The target was a 5-oxoprolinase subunit B family protein from Pseudomonadota, possibly a single domain of it.

Target sequence: ICIRDRGKTIEIPVDYGGEYATDLPALCDLSGLSDREVVRIHHEATYRVFALGSAPGFGYLHGLDPRIYMPRKTVPSLKIPKGCVTIGGMQTGVAMLTGPNGWNSIGFATLEMFDPTLPSPAMMAPGDTVRFLPARIEL

Starting nanobody, numbered sequentially along the chain: QVQLVESGGGLVQAEGSLRLSCLVSGDTINPLYIGWYRQAPGKQREFVARILIFGILDYADSVRGRFTISKDNSKKTLYLQMGSLQPEDTAVYYCRLANTRPYWGQGTQVTVSS

The predicted pose of the binder on its target:
């Protein structure tokens, strides 16, 4: 896919840590970084929507810092809530459906990214820029 | 399984040089990184230098310009060339490799005398 036009910038407030960051301890162990360093690295990066996934509104975000890459789980979690901010391999994204998911959750975003009542229901489109804004950090 | 064995530590005078080696054995398919950490007496273990995927080099600010990390894939060996050593560099140096999980070596002592 050729992305020629500069897209819009989407800012997503994130609650990092807390009850939804079920995989943050494992990421800290794998990366050798503190939870504060992981969160800082994640939210300071600028991301680009590379492609949309099959779930409505889900975007595969590129730009993740190699220090916090984390492989998808070989046995997916049975239930990852919609809204979880996740890492899968070299990509990050926000879960758009509650259910089984192998990505690694480090926080939570409540911003609705799919609204079927709009002419363009998905908030994200390929080529858009995404920034995560730390609304709360609970470590 | 991955095993890491460090060598090359020792006693060196300030401003001196040392080269550490880390021999890697076992299944090392496409690690996320391989690198060096160190632990000084009474301090927590800290990052020194690592080679990330795609060959990206990452150095702690305290060693940038003085230390050089490299690897020789044919010998399965990671190196840390340490120059301009200071007493503050005194620590046990550990090799670390991460793929789906992290692996540590046993460590090698580096002592820098004034």
């Amino acid at each position: 896919i050729c992305i020629r036009d500069r897209g819009k910038t989407i800012e997503i407030p994130v609650d990092y840590g807390g009850e939804y960051a079920t995989d943050l301890p494992a990421l800290c162990d794998l990366s050798g970084l503190s939870d504060r360093e992981v969160v800082r690295i994640h939210h300071e990066a600028t991301y680009r929507v590379f492609a949309l996934g099959s779930a409505p509104g889900f975007g595969y975000l590129h730009g993740l810092d190699p220090r916090i890459y984390m492989p998808r789980k070989t046995v997916p979690s049975l239930k990852i809530p919609k809204g979880c901010v996740t890492i899968g391999g070299m990509q990050t994204g926000v879960a758009m459906l509650t259910g089984p998911n192998g990505w690694n959750s480090i926080g939570f975003a409540t911003l609705e990214m799919f609204d079927p009542t709009l002419p363009s229901p998905a908030m994200m489109a390929p080529g858009d820029t995404v920034r995560f804004l730390p609304a709360r950090i609970e470590l | 399984q991955v095993q890491l064995v460090e060598s090359g530590g020792g006693l060196v005078q300030a401003e001196g040089s040392l080269r550490l080696s880390c021999l890697v054995s076992g299944d090392t398919i496409n690690p996320l990184y391989i690198g060096w950490y160190r632990q000084a007496p009474g301090k927590q273990r800290e990052f020194v230098a690592r080679i990330l995927i795609f060959g990206i080099l990452d150095y702690a600010d305290s060693v940038r310009g003085r230390f050089t990390i490299s690897k020789d894939n044919s010998k399965k060996t990671l190196y840390l060339q340490m120059g301009s050593l200071q007493p503050e560099d005194t620590a046990v140096y550990y090799c670390r490799l991460a793929n789906t999980r992290p692996y540590w070596g046993q460590g090698t002592q580096v002592t820098v005398s004034s």

All structures and changes in binding described here came from computation, not from measurement.

The first round tried F54D in the nanobody's CDR2, and the predicted effect was strongly negative. F54 had rested against target M90, whereas the variant could not be placed reliably on the target. A short, charged aspartate was probably a poor partner for that greasy methionine. The starting design remained the reference.

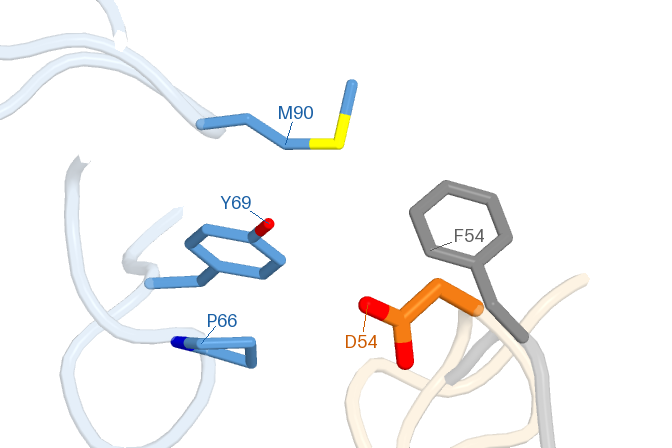
F54D near target P66, Y69 and M90, with the old side chain gray, the new one orange and target residues blue. Throughout, dashed lines are the polar contacts of just the one model drawn; a bond that most other predictions lack is treated as absent in the text.

Round two combined F54K with P102W in CDR3, and computed binding fell steeply. Lysine put a charge where the ring had met target M90, while tryptophan added bulk where proline had fitted against target D29 and L30. No dependable binding mode emerged, and either substitution could have been responsible.

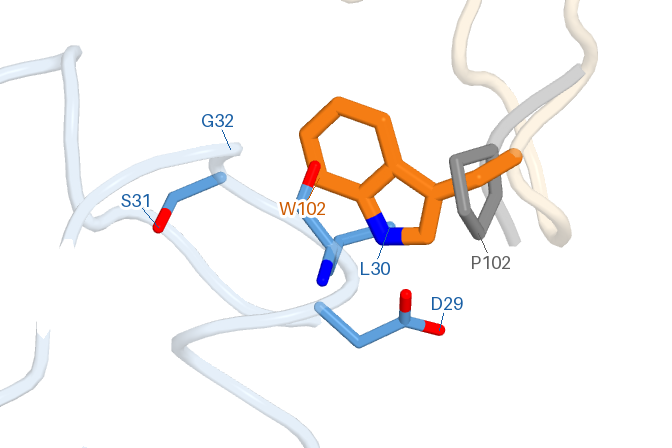
P102W, laid onto the reference pose, beside target D29, L30, S31 and G32.

R50G, in CDR2, was predicted to bind far worse. The arginine had hydrogen-bonded to the backbone of target S31, and without it the nanobody's placement became uncertain. Glycine removes the whole side chain and loosens the backbone, so the lost bond was not necessarily the cause.

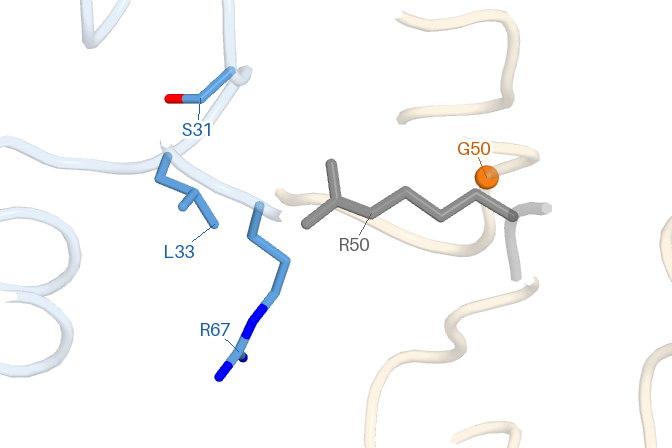
R50G with target S31, L33 and R67.

P102L on its own came out far behind in the prediction. The proline's contacts with target D29 and L30 gave way to a poorly defined complex. Leucine is also nonpolar, which suggested that proline's compact shape, or its restraint on CDR3, mattered more than greasiness.

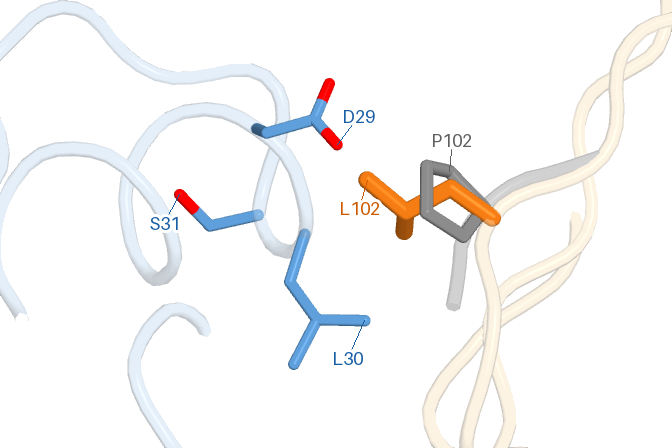
P102L, overlaid on the reference pose, near target D29, L30 and S31.

With F54W, computed binding dropped sharply. Tryptophan kept an aromatic ring at the position facing target M90, yet the model found no convincing arrangement. Aromatic character alone was evidently insufficient, and the larger ring system may not have fitted.

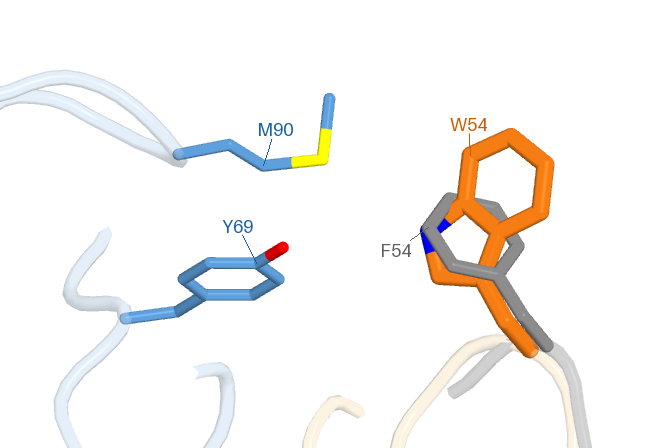
F54W beside target Y69 and M90.

Round six paired R96Y and P102R in CDR3, and the predicted effect was negative. R96 had donated a hydrogen bond to the backbone of target D29, which P102 also touched. An arginine at 102 might seem to suit that acidic residue, but the pair yielded no trustworthy pose, and their effects could not be separated.

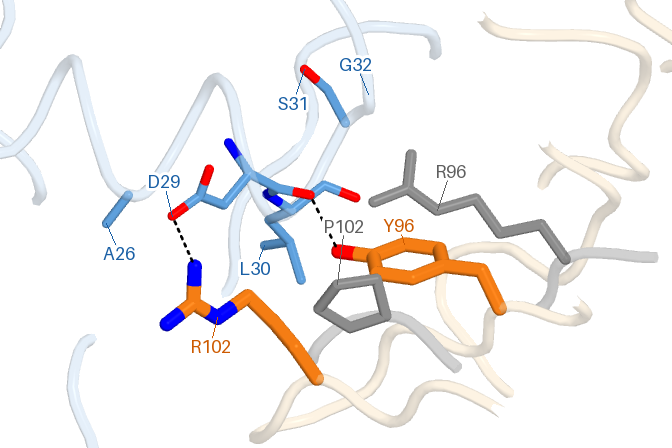
R96Y and P102R with target A26, D29, L30, S31 and G32.

R101H, also in CDR3, was predicted to diminish binding greatly. R101 had only grazed target L30, yet the histidine variant had no well-defined position on the target. So faint a contact did not explain the loss.

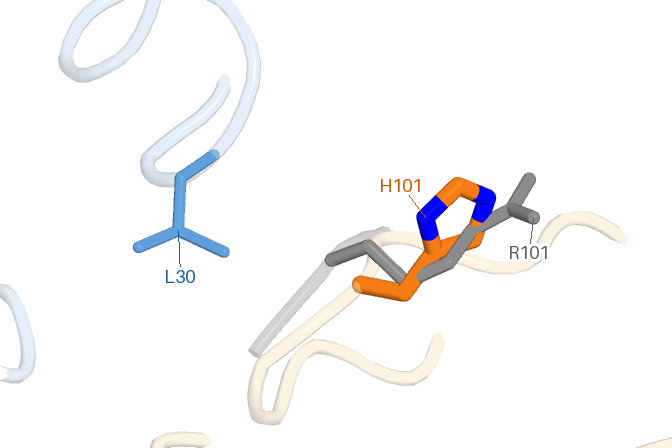
R101H, superimposed on the reference pose, near target L30.

In round eight, Y33I in CDR1 was predicted to boost binding. The tyrosine had hydrogen-bonded to the backbone of target L30 and leaned on S31; isoleucine instead made a nonpolar contact with L30. Elsewhere, nanobody L32 and I53 gained contact with target P71, and F54 with target Y69. The smaller side chain may have let both loops settle closer, outweighing the lost bond. This variant became the reference.

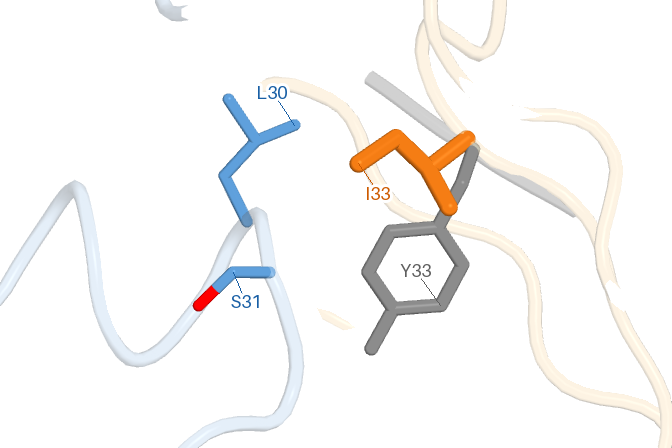
Y33I by target L30 and S31, with the earlier nanobody laid onto the new pose.

A98W, in CDR3, came out well behind this reference in the prediction. The alanine's methyl group had sat against target L30, and the tryptophan variant could not be docked with confidence. There was probably too little room beside the target's helix for a double ring.

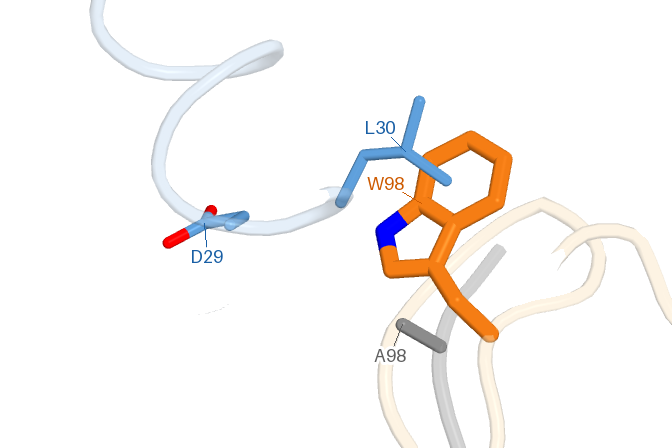
A98W next to target D29 and L30.

Round ten combined I33Y with F54G, and computed binding went down heavily. Restoring tyrosine undid the isoleucine contact with target L30, while glycine removed the ring that had touched target Y69 and M90. The resulting complex was uncertain. Both substitutions plausibly contributed, although glycine was not tested alone.

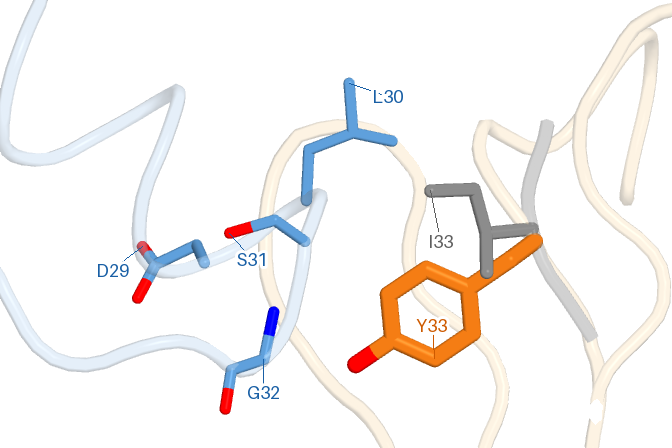
I33Y, placed on the reference pose, with target D29, L30, S31 and G32.

I53M in CDR2, together with T100E in CDR3, was predicted to bind better. Methionine lay against target Y69 and P71, as isoleucine had, and position 100 made no lasting target contact before or after. A flexible methionine might have followed those two rings more closely, but the contacts did not reveal which substitution helped. Both were carried into the new reference.

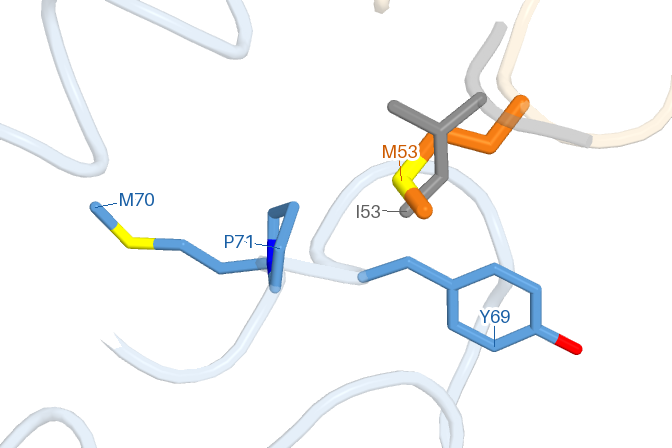
I53M against target Y69, M70 and P71.

For I33V with L52V, the predicted effect was strongly negative. I33 had touched target L30, and L52 in CDR2 had touched target P66 and R67. Each valine was just one carbon smaller, yet the variant lacked a reliable pose. One or both may have been too short to reach their partners.

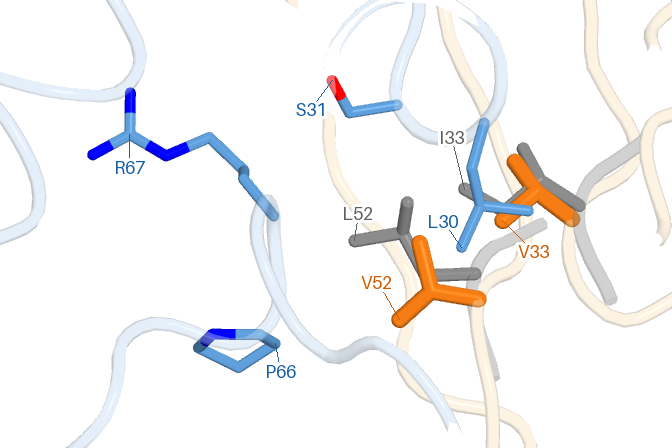
I33V and L52V with target L30, S31, P66 and R67.

In round thirteen, R50Q came out ahead in the prediction and became the reference. Arginine's hydrogen bond to the backbone of target S31 dwindled to a light touch from glutamine, while nanobody D58 gained contact with target R67. Removing a positive charge may have eased the approach of R67. The bond was thus dispensable here, and the earlier glycine had perhaps removed too much side chain, albeit in a different background.

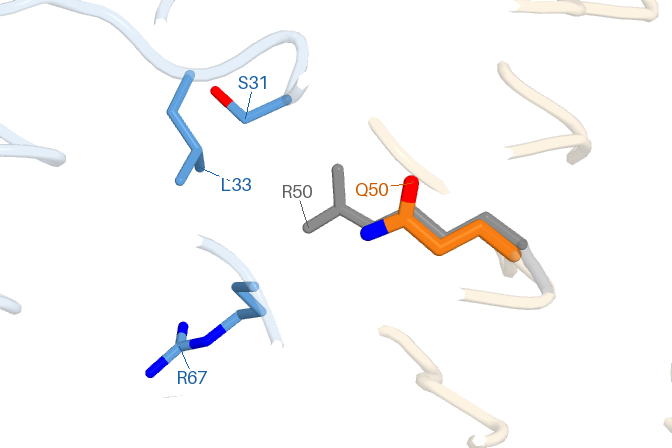
R50Q near target S31, L33 and R67.

A98V was predicted to bind much worse. Alanine had nestled against target L30, but with valine the model could not settle on a complex. Taken with the tryptophan result, this suggested a space too tight for even modest enlargement.

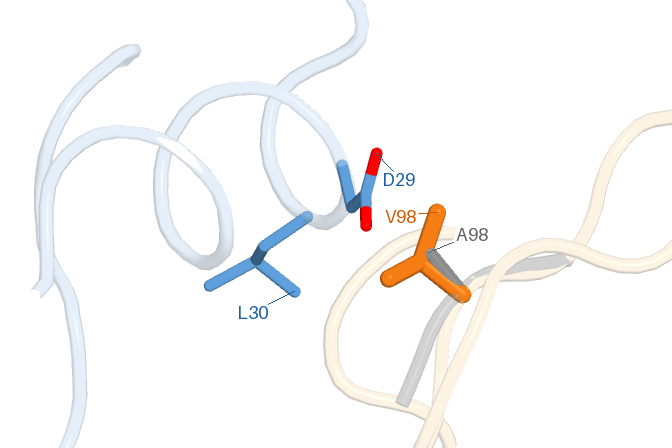
A98V, mapped onto the reference pose, beside target D29 and L30.

Computed binding also plunged with I33D. Isoleucine had offered target L30 a hydrophobic partner, whereas the aspartate variant had no credible placement. Burying a carboxylate against leucine would be costly, which fitted a preference for a medium-sized nonpolar side chain here.

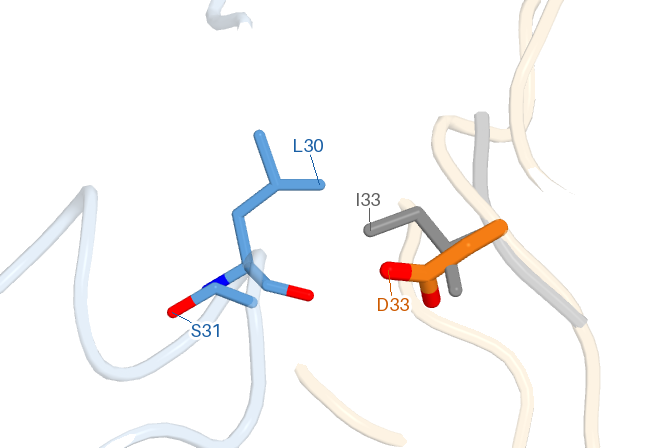
I33D, overlaid on the reference pose, near target L30 and S31.

F54M with D58G, both in CDR2, was predicted to diminish binding severely. The pair replaced the ring touching target Y69 and M90 and removed the aspartate beside target R67, leaving the binding mode unresolved. Methionine kept position 54 hydrophobic, but its merit could not be judged apart from the glycine.

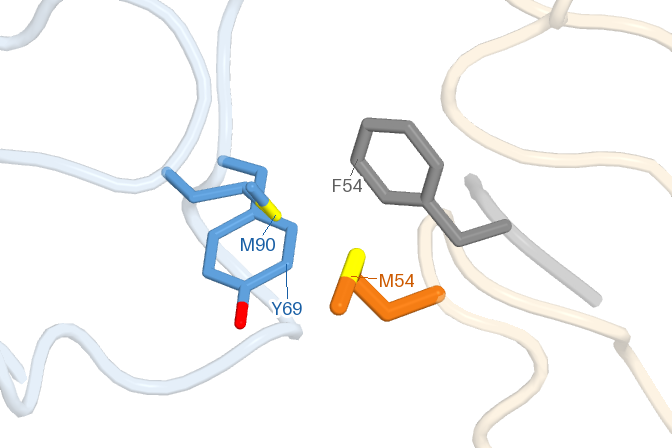
F54M beside target Y69 and M90.

The best design overall was the reference from round thirteen, carrying Y33I, R50Q, I53M and T100E. It was predicted to bind far better than the starting nanobody, with moderate confidence in the modelled interface.

Its sequence: QVQLVESGGGLVQAEGSLRLSCLVSGDTINPLIIGWYRQAPGKQREFVAQILMFGILDYADSVRGRFTISKDNSKKTLYLQMGSLQPEDTAVYYCRLANERPYWGQGTQVTVSS

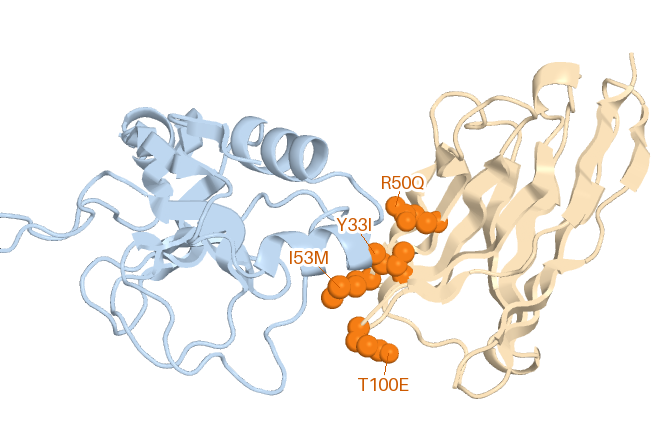
The final complex, with the target pale blue, the nanobody pale orange and side chains that differ from the start as orange spheres.

The predictions favored a binder that covered two parts of this target with closely fitted, mostly nonpolar side chains. At the target's helix, L30 was met by nanobody L32, I33 and a small A98, while R96 hydrogen-bonded to the backbone of target D29 and L30, and P102 sat against D29. On the target's loops, nanobody L52 and I56 met P66, L52 and D58 met R67, L32 and M53 met P71, M53 and F54 met Y69, and F54 also reached M90.

On the nanobody, the predictions preferred isoleucine at 33, neutral glutamine at 50 and phenylalanine at 54, with M53 and E100 supported only as a pair. They argued against aspartate at 33 or 54, enlarging F54 or A98, replacing P102, histidine at 101, glycine at 50, and trimming 33 and 52 together. Hydrogen bonds from positions 33 and 50 could be given up, and in both cases the predicted gain came with new contacts on the target's loops.